Biochemist: The target is a DUF3060 domain-containing protein from Chryseobacterium.

Target sequence: MKIMKKTLALGIILVGINMTCAQTTTKIKTKSAHGKSVQTDKKIEVDGVGNKQTYSSDGGNASVEGVDNVITITGYTGKLEVSGSGNTVYADKVSRIELEGSNNRVFYKTSPTKSGKAEISSTGVGNSAVKK

Starting minibinder: SEEDAYFLAALEPLRASHEQIVRELVAEIKRKLGGEEQAKAIAELEREAGESLDHIMEKMIEKHLRRKREQQ

The two are predicted to dock like this:
């Protein structure tokens, strides 16, 4: 079996331990969002489903992970990471953007690089980062 | 626990959304390409999509387990 199936098998085992509770999770609707730029050595972390939030960054890093999150980050972000499916991030100034997953979108205004464009790395399908 | 329930609630939407997007992209490839070119594009798309989903899920599981350990 390839590494990919081993990872799924481990995930299935962990989920299987909670399978008895899984039948009740459909009644639980939670929305989680957290993260806020508070210090220059702090980073913004958002994980969850359907979060719609605005943050301010003073040069730290930001991470958005999950499904269908819509995040706005004002100020300067050093590295912006977006992982998951269907996430949208609106940023002002950003140096580096890393996208992983499917249908993640970043819109940014400026970058401090010499070209004026962020350094972009993308893995997966349907991801995009566009300067606007 | 409540944290386990939340974690499990995030995994299925991720898989479902990712798979739906892959289906839509495959459909677009089928409309635009044919023959061997179509088959190659679909295979590459599915390979890249599968690898990225596996990596994201692995990271989510590892983060969840780490958070549980730190909370004791």
């Amino acid at each position: 079996m390839k590494i990919m199936k081993k990872t799924l098998a481990l995930g299935i085992i962990l989920v299987g331990i909670n399978m008895t509770c899984a039948q009740t999770t459909t009644k639980i609707k939670t929305k989680s969002a957290h993260g806020k730029s508070v210090q220059t050595d702090k980073k913004i972390e958002v994980d969850g489903v359907g979060n719609k939030q605005t943050y301010s960054s003073d040069g730290g890093n930001a991470s958005v992970e999950g499904v269908d999150n819509v995040i706005t980050i004002t100020g300067y972000t050093g590295k912006l990471e977006v992982s998951g499916s269907g996430n949208t991030v609106y940023a002002d100034k950003v140096s580096r953007i890393e996208l992983e997953g499917s249908n993640n979108r970043v819109f940014y205004k400026t970058s401090p690089t010499k070209s004026g464009k962020a350094e972009i790395s993308s893995t997966g399908v349907g991801n995009s980062a566009v300067k606007k | 626990s409540e944290e386990d329930a939340y974690f499990l609630a995030a995994l299925e939407p991720l898989r479902a959304s990712h798979e739906q997007i892959v289906r839509e992209l495959v459909a677009e490839i089928k409309r635009k390409l044919g023959g061997e070119e179509q088959a190659k594009a679909i295979a590459e798309l599915e390979r890249e999509a599968g690898e990225s989903l596996d990596h994201i899920m692995e990271k989510m599981i590892e983060k969840h387990l780490r958070r549980k350990r730190e909370q004791q």

Structural biologist: All structures and binding effects here are computed, not measured.

Biochemist: The binder's I56, in helix 2, rests against the target's E100. What's the predicted effect of I56->N on binding?

Structural biologist: Negative. The variant has no reliable placement on the target. Isoleucine probably covers the carbon stretch of that glutamate better than a polar asparagine can.

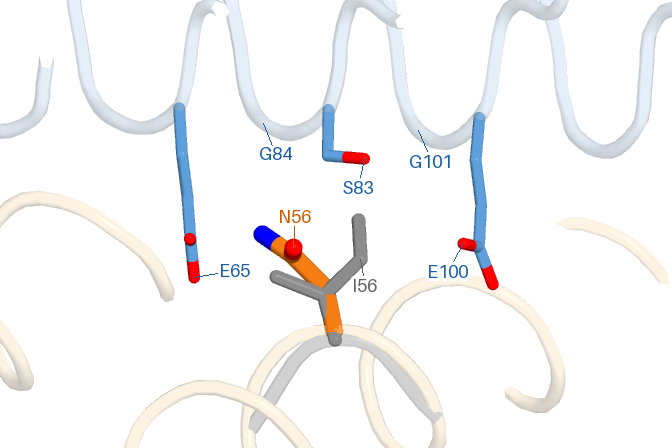
I56->N near target E65, E100 and G101, with the old side chain gray, the new one orange and target residues blue. Each close-up shows one of several predicted models, with close polar atoms joined by dashes; a bond that most other predictions lack is treated as absent in the text.

Biochemist: Binder I21, in helix 1, lies against target S102 and N103, while binder K63 forms salt bridges with target D47 and E65. My budget only covers improvements. Does I21->T with K63->Y qualify?

Structural biologist: It doesn't; predicted binding goes down, and the docking is uncertain. Threonine offers less nonpolar surface and tyrosine has no positive charge, so either could be responsible.

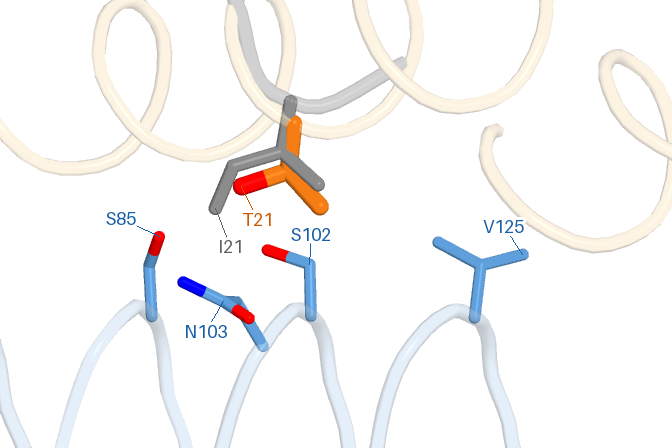
I21->T beside target S102 and N103.

Biochemist: Binder L8 has no stable partner, and I56 meets the target's E100. Is L8->N with I56->S likely to make the binder stickier?

Structural biologist: No, it's predicted to be less sticky, with no dependable pose. Both polar replacements at 56 fare poorly, suggesting a need for hydrophobic bulk, though L8->N may contribute here.

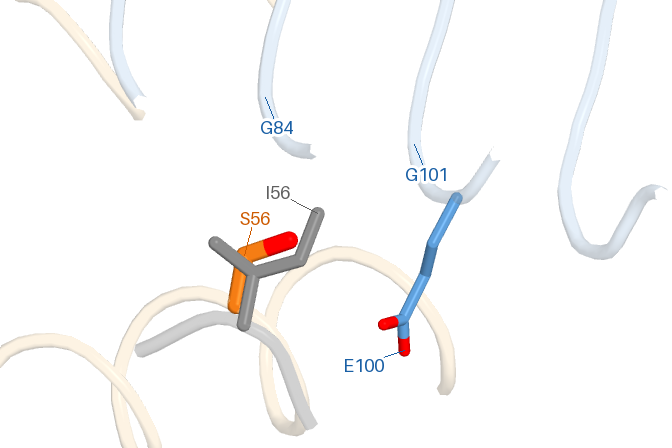
I56->S near target G84, E100 and G101.

Biochemist: On binder helix 2, E51 makes no lasting contact and E58 grazes the target's T7. Is E51->V with E58->Y worth synthesizing for tighter binding?

Structural biologist: No, it's expected to bind worse. No clear arrangement emerges, and the sparse original contacts don't explain the loss.

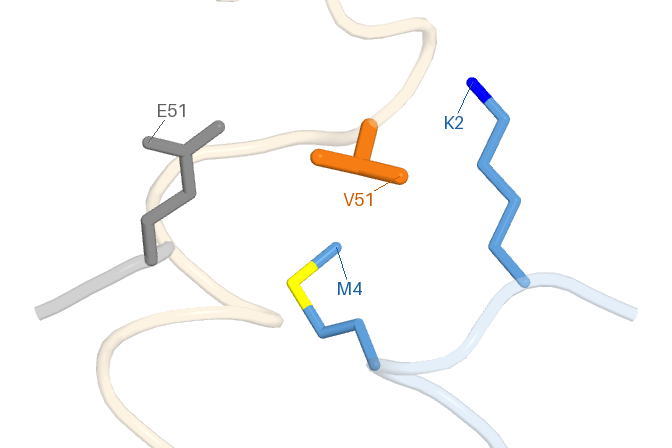
E51->V with target K2 and M4.

Biochemist: Binder L14 sits against target V67 and G84, and binder A49 against target V125. Would L14->T with A49->V give a stronger or weaker binder?

Structural biologist: Weaker, by prediction, and its position is unresolved. Threonine may fall short of the patch leucine covers, or valine may crowd a spot that suits alanine.

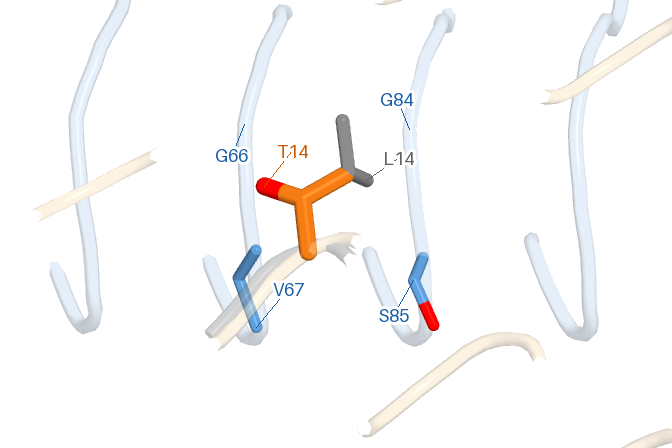
L14->T facing target V67 and G84.

Biochemist: D4, early in binder helix 1, has no consistent target contact. True or false: D4->R changes binding very little.

Structural biologist: False; modelled binding deteriorates, with no convincing pose. The swap reverses a charge, but the contacts offer no explanation.

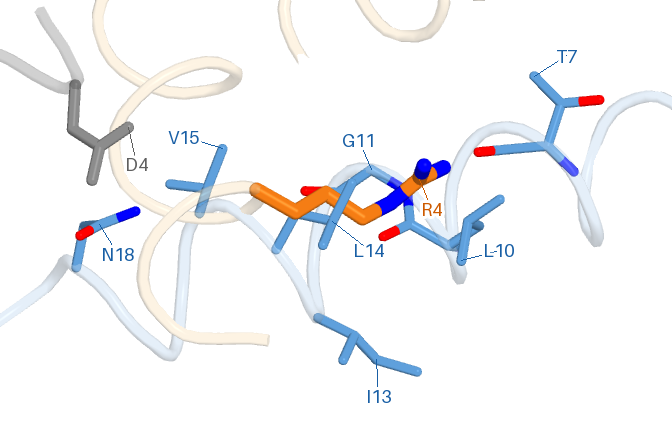
D4->R with target T7, L10 and G11.

Biochemist: Binder S17 hydrogen-bonds to target S85, while binder K32 has no regular partner. What does S17->K with K32->E do to binding?

Structural biologist: Neutral, as predicted, so neither is kept. The binder shifts, and its K17 lies along target V67, D68 and S85, forming a salt bridge with D68. Binder E32 stays unengaged. The new bridge may only repay the lost hydrogen bond, or K32->E may mask a gain.

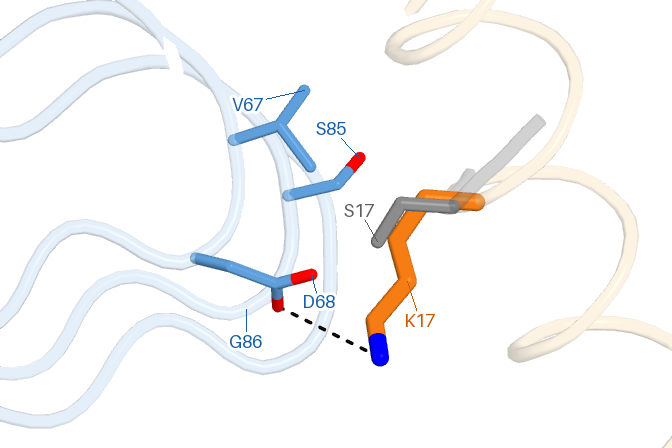
S17->K beside target V67, D68 and S85.

Biochemist: Binder L45 leans on target V125, and binder R67 pairs with target D47. Does L45->V with R67->H earn a place in my budget?

Structural biologist: It doesn't; computed binding is flat. V45 only brushes the target's I13 and V125, and H67 loses the salt bridge. As the pose adjusts, binder H18 meets target G101 and binder K59 hydrogen-bonds to target S83, which may compensate.

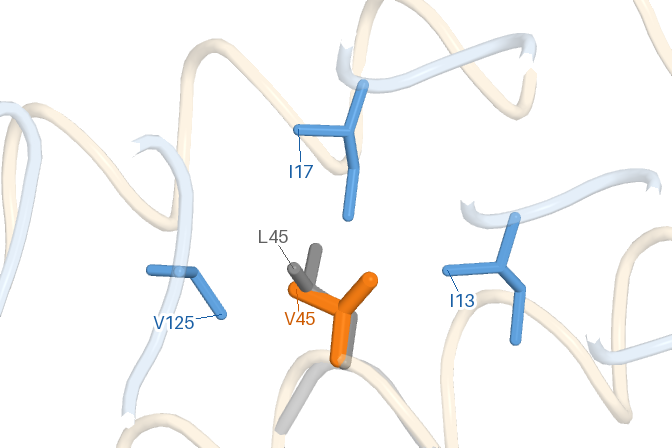
L45->V near target I13, I17 and V125.

Biochemist: Binder L14 covers target V67 and G84, and binder I21 covers target S102 and N103. Is L14->S with I21->L likely to be stickier?

Structural biologist: No, the prediction is less sticky, with no settled placement. As with threonine, a small polar residue at 14 may give up hydrophobic packing, though leucine's different branching at 21 could also matter.

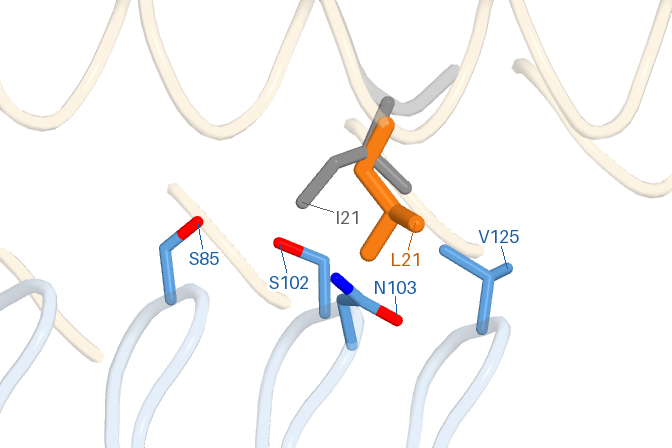
I21->L beside target S85, S102 and N103.

Biochemist: Binder S52 lightly touches target E100, G101 and G124, and binder E58 skims target T7. Is S52->Q with E58->K worth making?

Structural biologist: No, it's predicted to bind worse, and its contacts are uncertain. Glutamine may be too large so near the target's backbone, but I can't separate that from the charge reversal at 58.

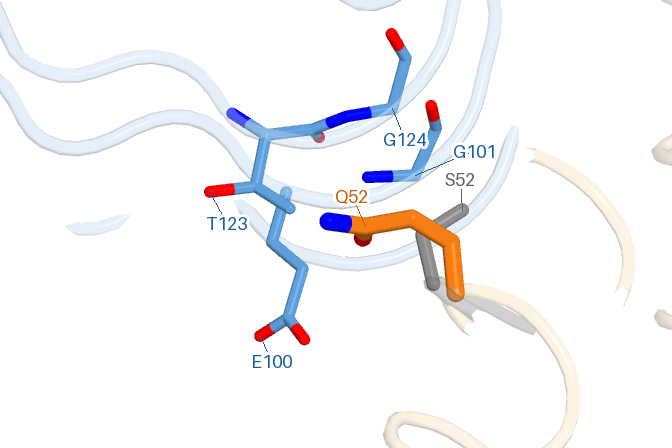
S52->Q near target E100, G101 and G124.

Biochemist: Neither G50 nor I61, in binder helix 2, holds a target contact. Stronger or weaker with G50->P and I61->G?

Structural biologist: Weaker in the predictions, with no trustworthy pose. The cause may lie in the binder's fold: proline interrupts a helix's hydrogen bonding, and glycine loosens its backbone.

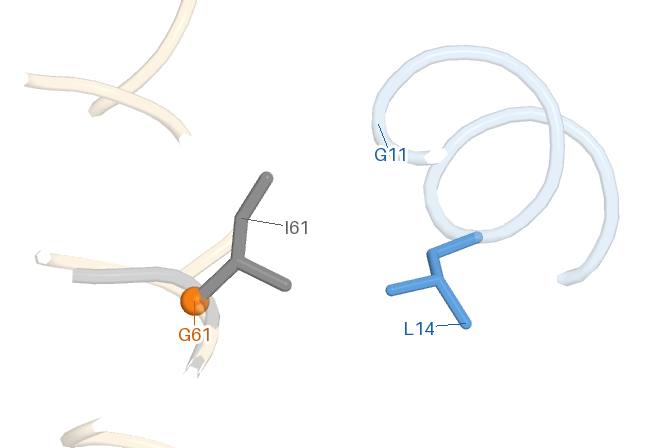
I61->G with target G11 and L14.

Biochemist: Binder Y6 just grazes target V49. True or false: compared with the best design so far, Y6->H changes binding very little.

Structural biologist: True, as modelled. H6 finds no stable partner, while a shift brings binder H18 against target G101 and lets binder E48 hydrogen-bond to the backbone of target G124. The tyrosine apparently contributes little.

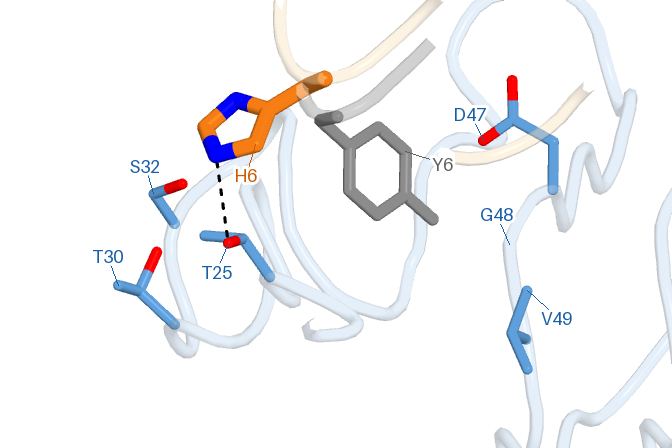
Y6->H near target D47, G48 and V49.

Biochemist: Binder S17 still has its hydrogen bond to target S85. What's the predicted effect of S17->Y?

Structural biologist: Negative, and the variant can't be placed reliably. Since a long, flexible lysine is tolerated here, the trouble is probably the broad, rigid ring. The starting design remains the best so far.

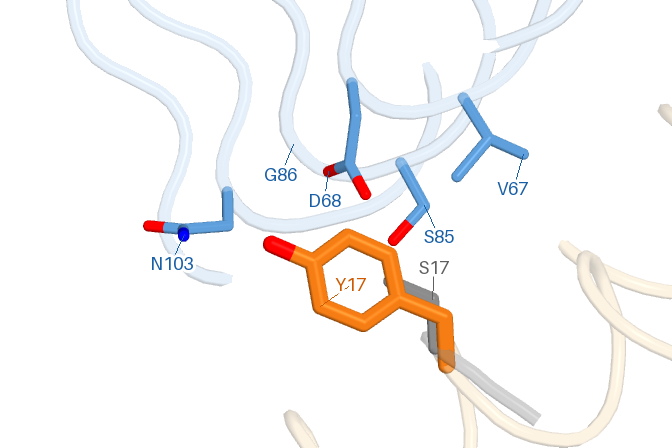
S17->Y beside target V67, D68 and S85.

Biochemist: A10, in binder helix 1, makes no lasting target contact. Does A10->Y qualify for my improvements-only budget?

Structural biologist: It qualifies; predicted binding goes up by a large margin, and the swap is carried forward. The binder repositions, with Y10 against target H34, G35 and G48, and the backbone of binder A9 hydrogen-bonding to that histidine. The ring likely spans a gap that alanine can't, and glycines leave backbone exposed for it to lie on.

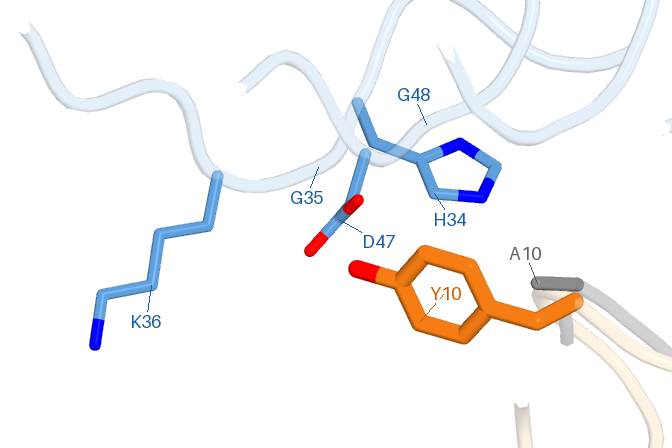
A10->Y with target H34, G35 and G48.

Biochemist: In that design, binder Q20 brushes target T26, and binder K59 forms a salt bridge with target E100. Would Q20->M with K59->F make it stickier?

Structural biologist: No, it's expected to be far less sticky, with no clear docking. Replacing a positive charge with a nonpolar ring beside acidic residues is a plausible cause, though Q20->M may share the blame.

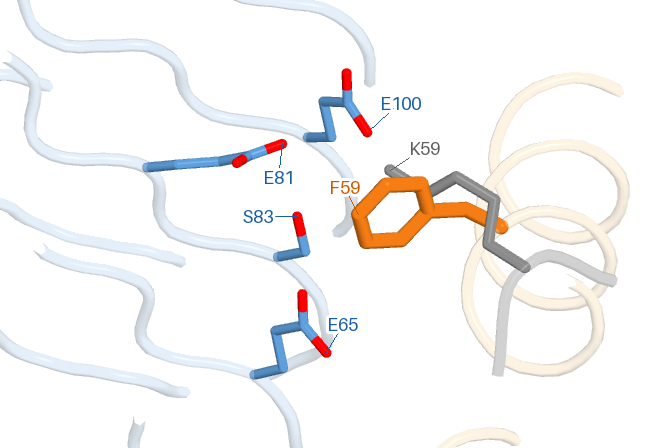
K59->F near target E65, E81 and E100.

Biochemist: Binder E28 touches target I17. Binder E48 lies against target L10, G124 and V125, hydrogen-bonding to the G124 backbone. Is E28->L with E48->W worth synthesizing?

Structural biologist: No, it's predicted to bind far worse, and the pose is unresolved. Tryptophan may be too bulky for that loop and can't accept a hydrogen bond as glutamate does, but neither swap is seen alone.

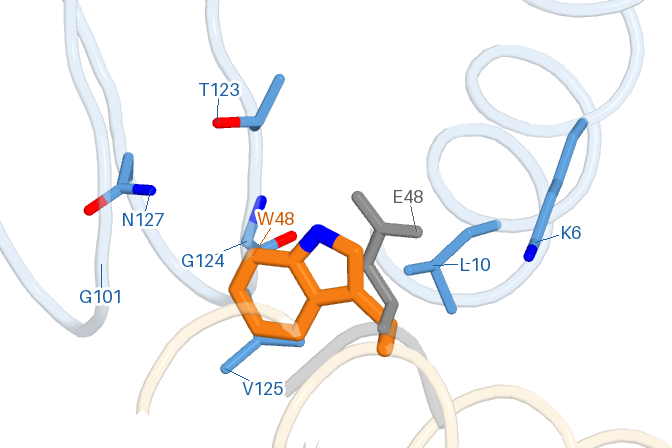
E48->W near target L10, G124 and V125.

Biochemist: Binder S17 hydrogen-bonds to target S85, and binder H55 both touches and hydrogen-bonds to target E100. Would you call S17->K with H55->R stronger or weaker?

Structural biologist: Stronger, by prediction, and both join Y10 in the best design so far. K17 again lies along target V67, D68 and S85, with a salt bridge to D68, while R55 rests on target E100 and forms a salt bridge there. In the shifted pose, binder H18 hydrogen-bonds to target S85, and binder S52 to the backbone of target G101. Matching the acidic surface probably helps. S17->K appeared earlier in a neutral variant, but its companion swap and background differed, so arginine can't take sole credit.

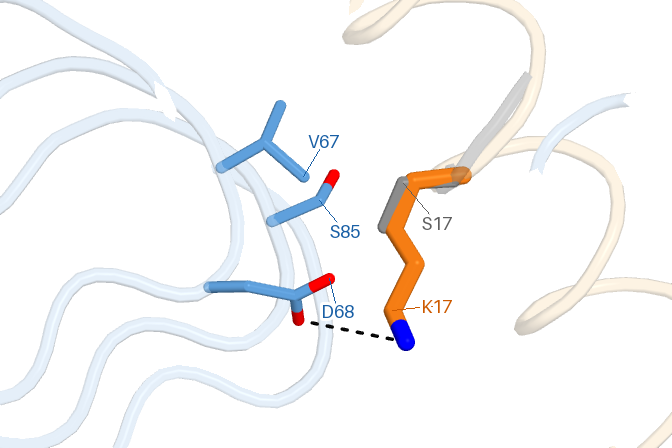
S17->K with target V67, D68 and S85.

Biochemist: Binder Y6 now has no regular partner, and binder P13 sits on target V49. True or false: Y6->E with P13->I changes binding very little.

Structural biologist: False; computed binding improves, and both are kept. The binder's I13 covers target V49 and V67, while its E6 merely skims target I17. The pose moves, and binder A9 and Y10 give up their contacts around target H34 and G35. Y10 gains target V49 and G66, plus a hydrogen bond to the G48 backbone. Isoleucine plausibly suits both the valines and its own helix better than proline does, although its effect isn't isolated.

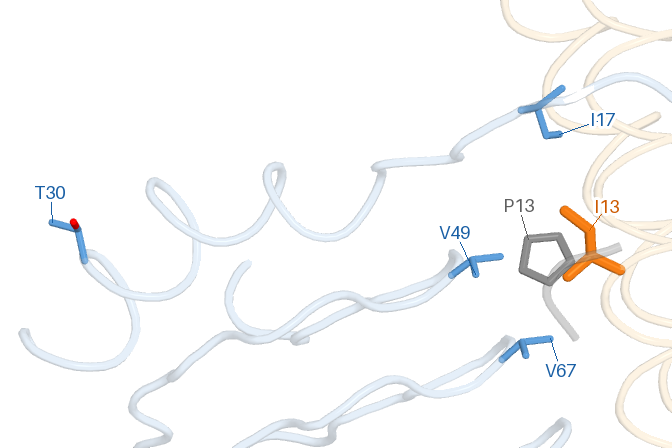
P13->I beside target V49 and V67.

Biochemist: The binder's L8 makes glancing contact with target G11 and I12. What's the predicted effect of L8->S?

Structural biologist: Neutral, so leucine stays. The pose shifts and S8 holds no target contact, suggesting that those light touches matter little.

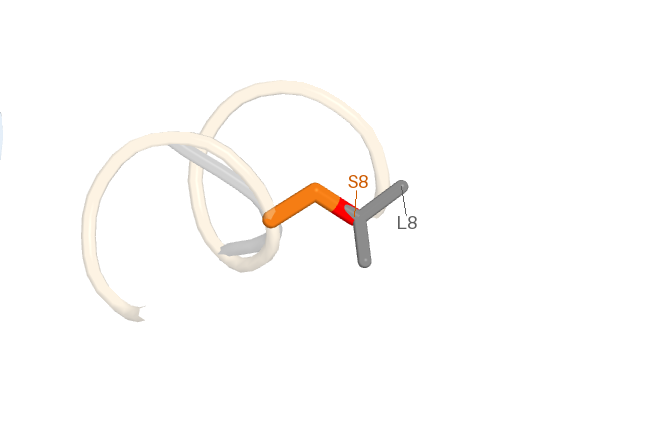
L8->S on the binder, with no target residue close enough to draw.

Biochemist: Which design comes out best overall?

Structural biologist: The one carrying Y6->E, A10->Y, P13->I, S17->K and H55->R. It's predicted to bind far better than the start, with a confidently modelled interface.

Its sequence: SEEDAEFLAYLEILRAKHEQIVRELVAEIKRKLGGEEQAKAIAELEREAGESLDRIMEKMIEKHLRRKREQQ

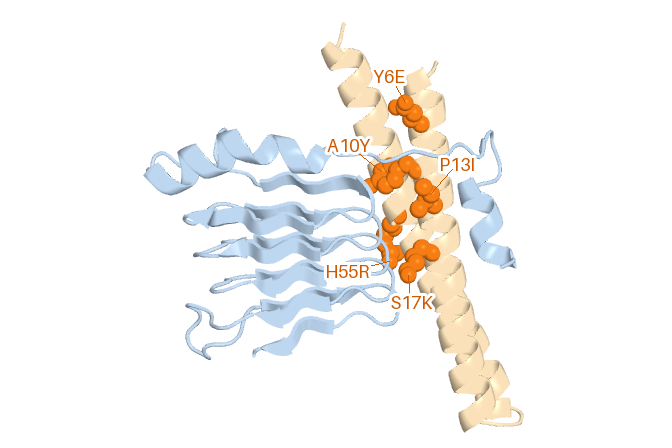
The whole final complex, with the target pale blue, the binder pale orange and side chains that differ from the start as orange spheres.

Biochemist: So what does this target want from a binder?

Structural biologist: The predictions favor nonpolar cover for its valines and glycines, and positive charges for its acidic residues. On binder helix 1, tyrosine at 10 has the clearest support, joining I13 and L14 over the target's G48, V49, G66, V67 and G84. Binder H18 hydrogen-bonds to target S85 and S102, with binder I21 packed alongside. The binder's L25, L45 and A49 surround target V125, and its I56 supplies hydrophobic bulk against target E100.

For charge, they favor binder K17 facing target D68, binder R55 facing target E100, and binder K63 facing target D47 and E65. The salt bridge from binder R67 looks more dispensable.

They disfavor a small polar residue at binder position 56, tyrosine at 17 and arginine at 4. Less certainly, because the swaps come in pairs, they argue against small polar residues at 14, aromatic replacements for K59 or K63, extra bulk at 48, 49 or 52, and helix-breaking swaps in helix 2.